# A minibinder against methylmalonyl-CoA epimerase

The binder covers a mixed surface on methylmalonyl-CoA epimerase from Gemmatimonadaceae: a helix rich in basic side chains, neighbouring strands with both hydrophobic and charged residues, and the loops around them. The binder has 69 residues and meets this surface mainly through two strands and a long loop.

Target sequence: MTEPVRRGTRIAHIGVAVRAIDELLPFMRDVLDMPEVPLGNSDGATIVGLASGDSLVELLEAQAEDTPIGKYVAKRGPGIHHVCFAVDDLDGMLQKCRDAGLRLIDETPRIGAEGKRIAFLHPSATGGVLVELSEY

Starting binder: GKPLKVIKIKDENGKVKEVIKVHFDEKRDVYEVDIYDLNENGQIAEGSIDPNPDTFKTMEEVEKFLASL

In silico complex, binder last:
Amino acid sequence: MTEPVRRGTRIAHIGVAVRAIDELLPFMRDVLDMPEVPLGNSDGATIVGLASGDSLVELLEAQAEDTPIGKYVAKRGPGIHHVCFAVDDLDGMLQKCRDAGLRLIDETPRIGAEGKRIAFLHPSATGGVLVELSEY
Amino acid sequence: GKPLKVIKIKDENGKVKEVIKVHFDEKRDVYEVDIYDLNENGQIAEGSIDPNPDTFKTMEEVEKFLASL
Repeated sequence: MTEPVRRGTRIAHIGVAVRAIDELLPFMRDVLDMPEVPLGNSDGATIVGLASGDSLVELLEAQAEDTPIGKYVAKRGPGIHHVCFAVDDLDGMLQKCRDAGLRLIDETPRIGAEGKRIAFLHPSATGGVLVELSEY
Repeated sequence: GKPLKVIKIKDENGKVKEVIKVHFDEKRDVYEVDIYDLNENGQIAEGSIDPNPDTFKTMEEVEKFLASL
């Protein structure tokens, strides 16, 4: 293809904070038949991906209690932490968010764990759902 | 909008390890306190973002909360 394919907004991944990967991985990998995708470590968390079509469920386990995910789970318990949507034009989408009065955590894109440009919206913008945007 | 207050907390080497931001949410009429950890690149660690940050009705309550940290 000589032109970029416009894929539209799609779920890229759902980040799930867990106390231990072994509490959920056997269900997703062995019962739901979701292929495991190794994703390594980020910010003191071990990350295991589970493929659901073109999307991932990312299991996030803290390597220690004093890490970001460790503190989060201690305060809020395990559960879905955030959802990431992939978009064709991140800069354009962020401008649309600003024009709509939505608060951003990341004022400009940064490189996320998967090597893609990303930005987070502040949860006040979305009623308490933590939303990440990523660029294809 | 812009935060009313930004507090940077440094580690033993003088590197900023946490940032606390206070905002006023006009829709809910509350002050929000976000506490973020920074990673080695100086960016907010994704896991430190709390979808339900602490809220307070007055700045006095915010200051008491900050003093308790």

All structures and binding effects here are computed estimates that experiments would have to confirm. Each variant is built on, and compared with, the best design so far, called the reference.

## The long loop and the strands facing the target's Arg103

The first variant changes binder Gly47 to Met. This loop glycine only grazes the target's Pro68, Ile69, Tyr72 and His81. The variant's affinity for the target is predicted to decrease. The methionine packs against target Ser42, Asp43, Ala45, Ile47, Leu60 and Ile69, and its backbone hydrogen-bonds to Asp43 and His81. Nearby, binder Glu46 gains contacts with target Asp43 and Ile118, while binder Ala45 loses target Pro68. Making room for a side chain may distort the loop at a cost the added contacts do not repay.

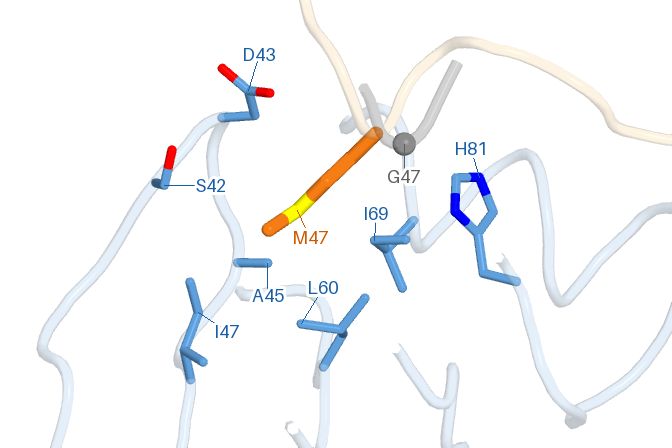
Binder Gly47 to Met, with the old residue in gray, the new side chain in orange and target residues, including Asp43, Ile69 and His81, in blue. These views use one predicted model apiece and draw its polar contacts as dashes; the description keeps to bonds found in a majority of the models.

Next comes Glu32 to Thr, on the binder's third strand, where the glutamate forms a salt bridge with target Arg103. Once this edit is made, the binder is expected to grip the target more tightly than the reference does. Threonine hydrogen-bonds to Arg103, and binder Arg28 gains a hydrogen bond to the backbone of target Ser124. A short, β-branched residue suits a strand and may hold the arginine with less loss of flexibility. This variant becomes the reference.

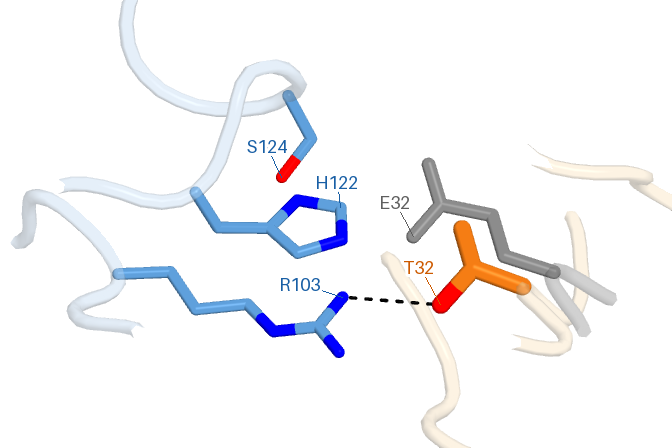
Binder Glu32 to Thr, with target Arg103, His122 and Ser124.

Back in the long loop, binder Ala45 rests against target Asp43 and Pro68, and the edit is Ala45 to Phe. After it, the binder shows a large predicted loss in affinity. The ring touches the same residues, but binder Asn39 loses its hydrogen bond to Asp43, and binder Gln43 leaves target Arg110. The extra bulk probably pushes this part of the loop away.

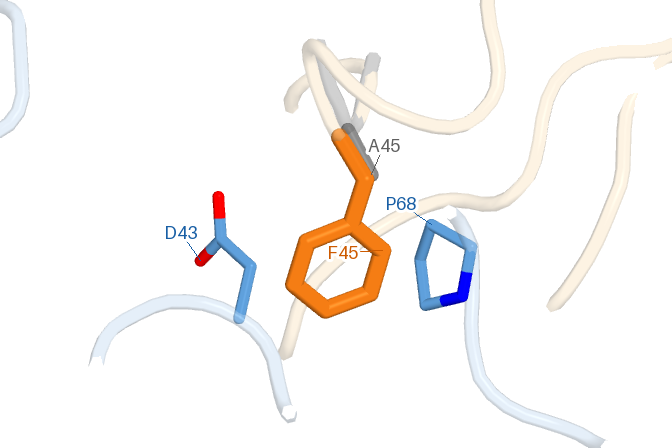
Binder Ala45 to Phe, beside target Asp43 and Pro68.

The following variant pairs binder His23 to Asp with Pro51 to Gln. The histidine, on the second strand, stacks against and hydrogen-bonds to target Arg103, while the loop proline lies against target Tyr72 and Leu130. Predicted affinity falls. Asp23 forms a salt bridge with Arg103. Gln51 keeps contact with Tyr72 and hydrogen-bonds to it and to the backbone of target Ile80 and His81, but gives up Leu130. The new polar bonds may not make up for proline's rigidity and hydrophobic contact, though either edit could be responsible.

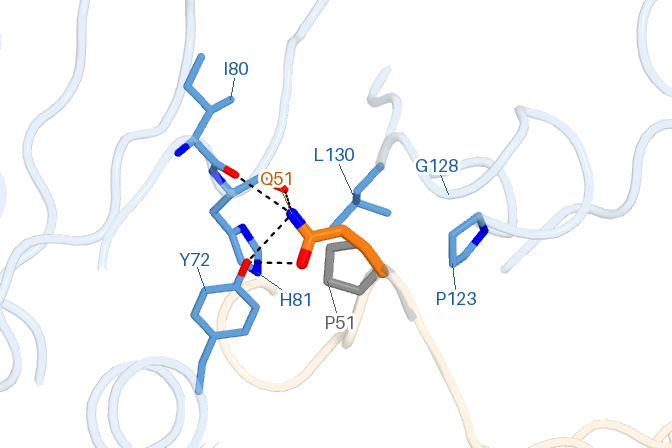
Binder Pro51 to Gln, with target Tyr72, Ile80, His81 and Leu130.

## The rim and the third strand

Two loop edits come together in binder Arg28 to Glu and Gln43 to Tyr. The arginine touches target Ser124 and bonds to its backbone, and the glutamine leans on target Arg110. With both made, the modelled grip is about as tight as the reference's. Glu28 has no lasting contact with the target, and Tyr43 takes over the contact with Arg110. Both positions seem tolerant, unless a gain at one hides a loss at the other.

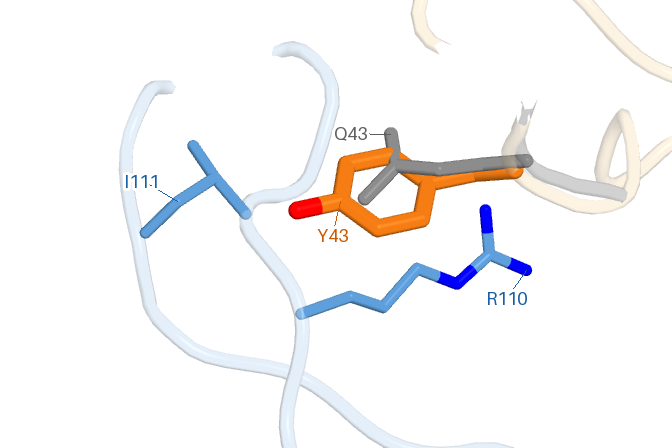
Binder Gln43 to Tyr, near target Arg110 and Ile111.

On the third strand, one variant combines binder Asp34 to Tyr and Tyr36 to Phe. The aspartate makes a salt bridge with target Arg103 and both touches and hydrogen-bonds to target His122. The original tyrosine just brushes target Ile105 and His122. After these edits, the binder is predicted to lose affinity. Tyr34 lies against target His122 and Pro123, Phe36 meets Ile105, and binder Ile49 reaches Pro123. However, the polar bonds at position 34 disappear, along with the Thr32 bond and His23 packing to Arg103 and the Arg28 bond to Ser124. Hydrophobic contact seems a poor trade for this network, although the edits cannot be separated.

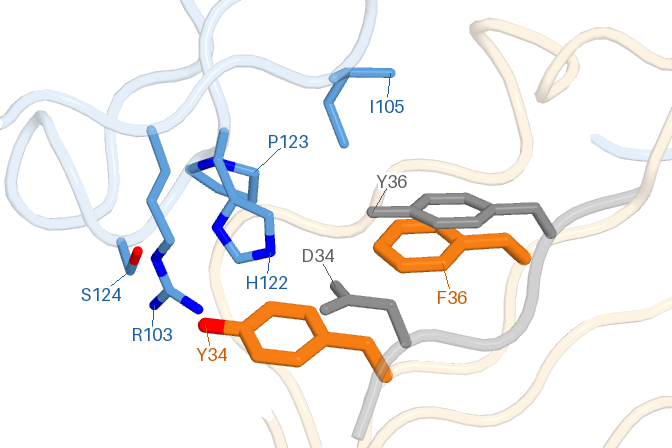
Binder Asp34 to Tyr and Tyr36 to Phe, with target Arg103, Ile105, His122 and Pro123.

Further along the strand, binder Asp37 to Glu lengthens an acid that touches target Pro68 and pairs with target Lys71. The variant's computed affinity is about maintained. Glu37 keeps the salt bridge and lies along the lysine, binder Tyr36 picks up target Ile105, and binder Glu18 loses its own bridge to Lys71. The flexible lysine can apparently accept an acid of either length.

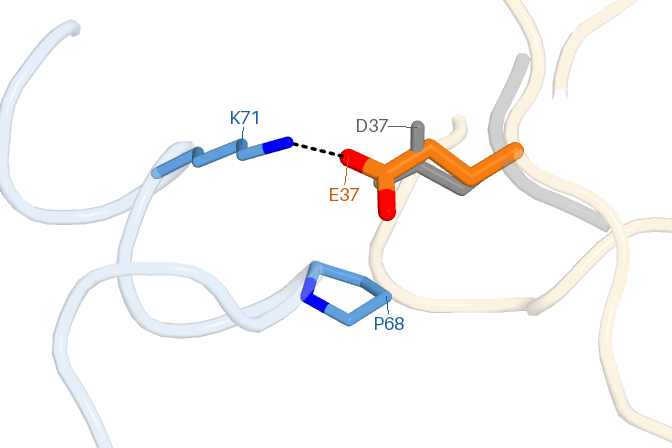
Binder Asp37 to Glu, with target Pro68 and Lys71.

The same lengthening, as binder Asp34 to Glu, alters the acid that links target Arg103 and His122. Once it is made, the binder is expected to hold the target more loosely than the reference does. Glutamate keeps the aspartate's contacts, but binder Thr32 loses its hydrogen bond to Arg103 and binder Arg28 its bond to target Ser124. With the charge unchanged, the likely cause is the extra methylene disturbing the spacing of neighbouring bonds.

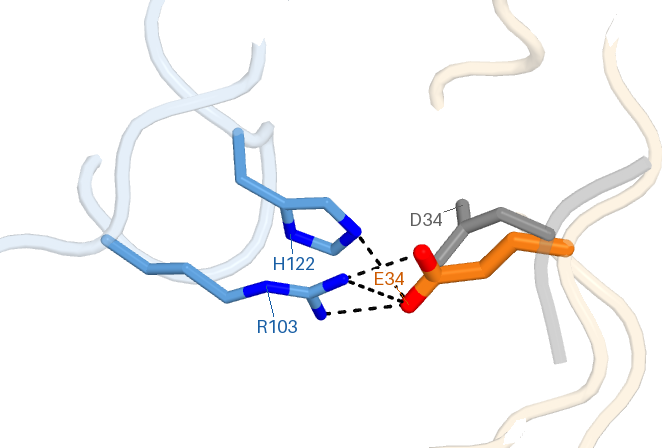
Binder Asp34 to Glu, with target Arg103 and His122.

## The loop across the target's Phe120, Arg110 and Asp43

Binder Glu46 to Val replaces a loop residue that packs against target Phe120 and sits close to the like charge of target Glu132. After the edit, predicted affinity is level with the reference. Valine keeps the Phe120 contact and removes the charge, which suggests that the repulsion costs little.

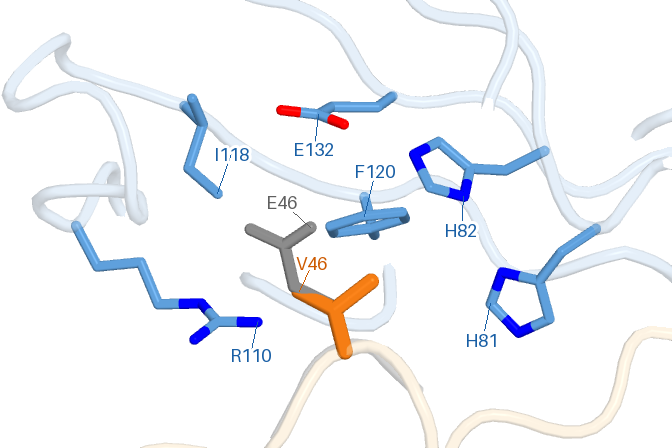
Binder Glu46 to Val, with target Ile118, Phe120 and Glu132.

Another variant carries binder Tyr36 to Gly and Gln43 to Met. The tyrosine only skims target Ile105 and His122, and the glutamine rests on target Arg110. Affinity is predicted to drop sharply. No reliable bound arrangement emerges, so new contacts cannot be described. Position 43 has already accepted tyrosine, which makes the glycine the likelier culprit: it favors strands poorly and removes a ring that may support the binder's own fold. Neither edit is tested alone, however.

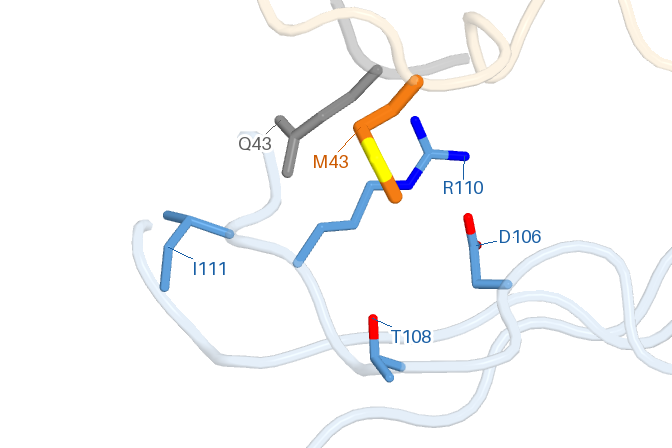
Binder Gln43 to Met, with target Asp106, Thr108, Arg110 and Ile111.

Binder Glu18 to Lys and Ala45 to Arg both introduce positive charge. The second-strand glutamate pairs with target Lys71, and the alanine touches target Asp43 and Pro68. With these edits in place, the modelled grip is far looser. Lys18 finds no steady partner. Arg45 forms a salt bridge with Asp43 but leaves Pro68, and binder Asn39 again loses its bond to Asp43. The echo of the phenylalanine variant suggests crowding at position 45, although reversing the charge near Lys71 may contribute.

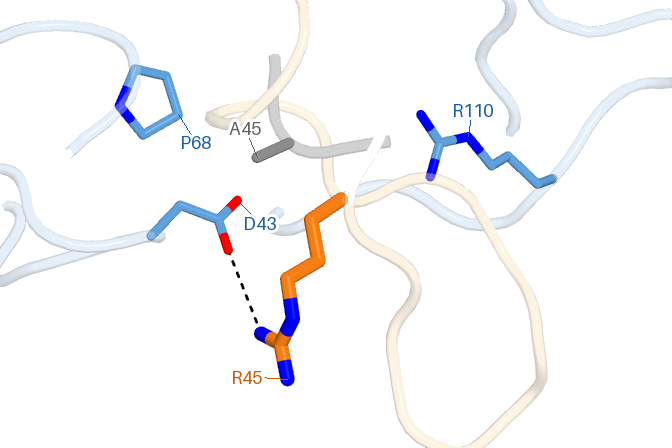
Binder Ala45 to Arg, with target Asp43, Pro68 and Arg110.

## The loop between the target's Tyr72 helix and Phe120

The next variant combines binder Arg28 to Lys with Asp50 to Tyr. The arginine contacts target Ser124, and the loop aspartate forms salt bridges with target Lys75 and Arg76. After these edits, the binder shows a predicted gain in affinity. Lys28 keeps the hydrogen bond to the Ser124 backbone. Tyr50 lies against target Tyr72, Lys75 and Arg76 and hydrogen-bonds to the Tyr72 backbone. The binder's Pro51 backbone now bonds to Arg76, and its Asn52 packs against target Gly128 with a backbone-to-backbone bond, while its Asp54 loses a bridge to Lys75.

Exposed salt bridges compete with water, so a ring covering the carbon stems of these basic residues may be worth more. That points to the tyrosine, though it is not tested alone. Both edits carry forward into the new reference.

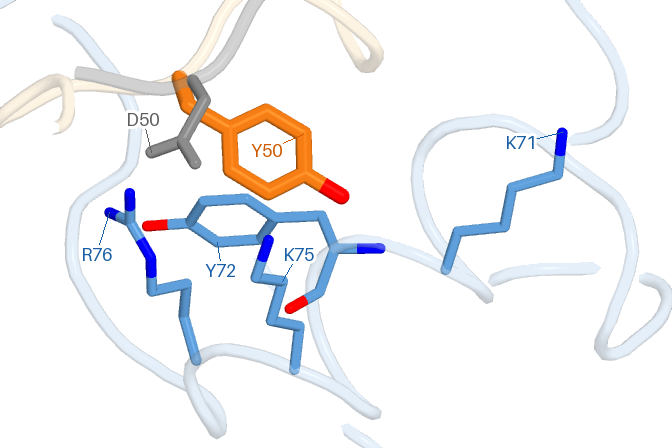
Binder Asp50 to Tyr, with target Lys71, Tyr72, Lys75 and Arg76.

Binder Asp34 to Ser is then joined with Ile49 to Asp. The aspartate links target Arg103 and His122. The isoleucine nestles among target Ile105, Phe120 and Leu130, with its backbone bonded to target His81. The variant's predicted affinity decreases greatly, and its position on the target is uncertain. Placing a charge in a hydrophobic patch is probably costly, and serine cannot supply the salt bridge, so either edit could account for the result.

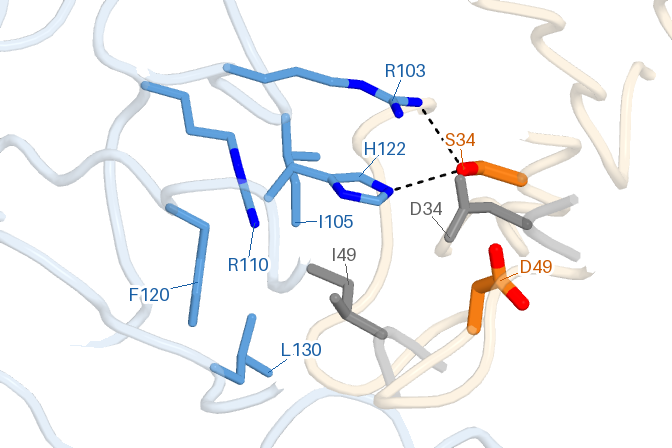
Binder Ile49 to Asp and Asp34 to Ser, with target Arg103, Ile105, Phe120, His122 and Leu130.

Two edits in the same loop are binder Ser48 to Leu and Pro51 to Met. The serine makes only glancing contact with target Pro68, while the proline sits against target Tyr72 and bonds through its backbone to target Arg76. Once both are made, the binder is expected to grip far more loosely, and the complex cannot be modelled with confidence. As in the glutamine variant, losing the proline may relax the loop's shape. Leucine may also be too large for its place.

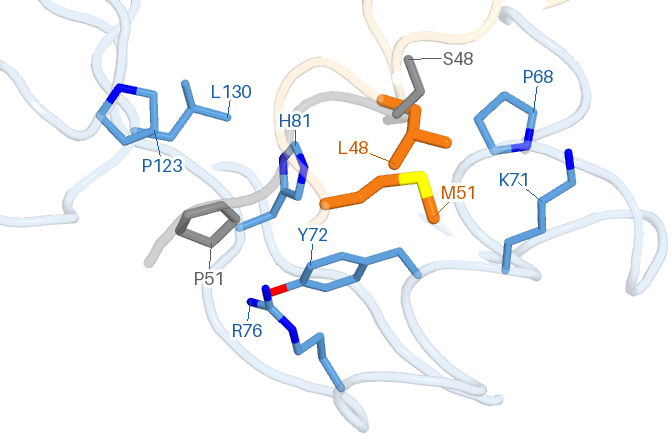
Binder Pro51 to Met and Ser48 to Leu, laid onto the reference's pose, with target Pro68, Tyr72, Arg76 and Leu130.

Binder Asp34 to Thr with Glu46 to Met replaces the acid between target Arg103 and His122 and the acid resting on target Phe120. After these edits, computed affinity shows a large loss. Thr34 keeps its His122 contacts but has no salt bridge to Arg103, and Met46 leaves Phe120 and only grazes target Asp43. The binder's Ile49 also loses Phe120, its Tyr50 loses Lys75 and its Asn52 loses packing against Gly128. The loop appears to be less well seated, but the cause cannot be assigned to one edit.

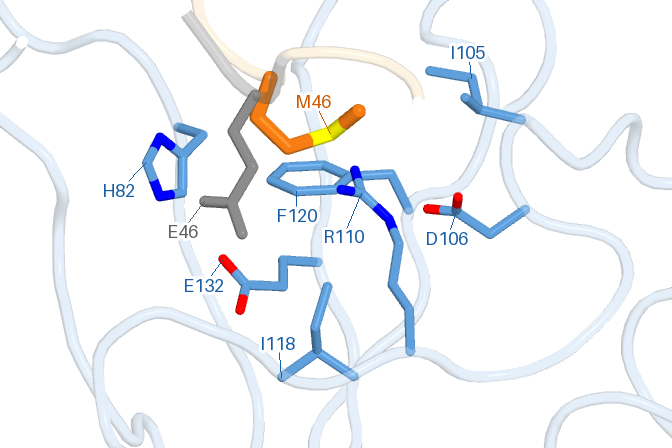
Binder Glu46 to Met, with target Arg110, Ile118, Phe120 and Glu132.

Binder Glu46 to Lys reverses the charge that sits on target Phe120 near target Glu132. The variant's affinity is predicted to stay about the same. Lysine packs against target His82 and Phe120 and forms a salt bridge with Glu132, while binder Asn52 loses its packing against target Gly128. Acidic, neutral and basic residues fare alike here, so keeping contact with Phe120 may matter more than charge.

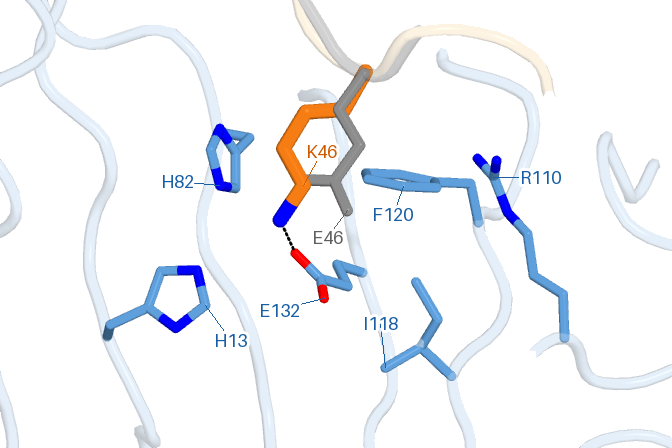
Binder Glu46 to Lys, with target His82, Phe120 and Glu132.

## What this surface asks of a binder

The best design carries Glu32 to Thr, Arg28 to Lys and Asp50 to Tyr. It is predicted to bind far better than the starting binder, and its interface is modelled with confidence.

Final binder: GKPLKVIKIKDENGKVKEVIKVHFDEKKDVYTVDIYDLNENGQIAEGSIYPNPDTFKTMEEVEKFLASL

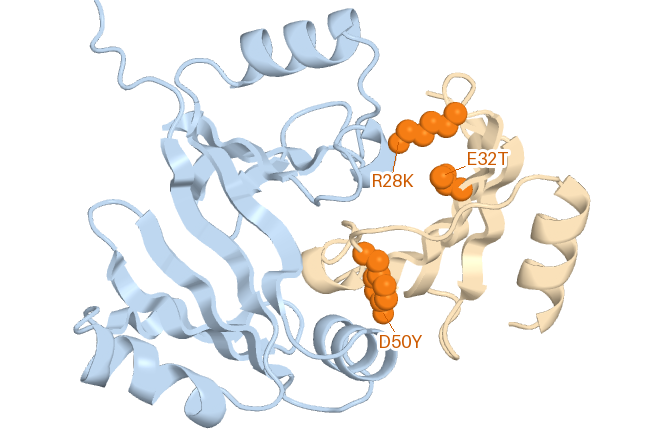
The final complex, with the target in pale blue, the binder in pale orange and the side chains that differ from the start as orange spheres.

Around the target's Arg103 and His122, the predictions favor compact polar side chains: the binder's Thr32 and Asp34, alongside its His23. Every variant that replaces Asp34 has lower predicted affinity, even the one with glutamate alone.

In the binder's long loop, they favor hydrophobic Ile49 against the target's Ile105, Phe120 and Leu130, and aromatic Tyr50 with rigid Pro51 against the helix bearing the target's Tyr72, Lys75 and Arg76. The evidence for these comes from paired edits, as does the case for keeping binder Tyr36. Binder positions 45 and 47 are best kept small, and perhaps 48 too.

There is more freedom at binder positions 28 and 43. Position 37 accepts either acid opposite target Lys71, and position 46 accepts varied side chains that stay on target Phe120. The predictions argue against adding bulk to the tight part of the loop, putting charge into the hydrophobic patch, or adding a salt bridge that displaces neighbouring contacts.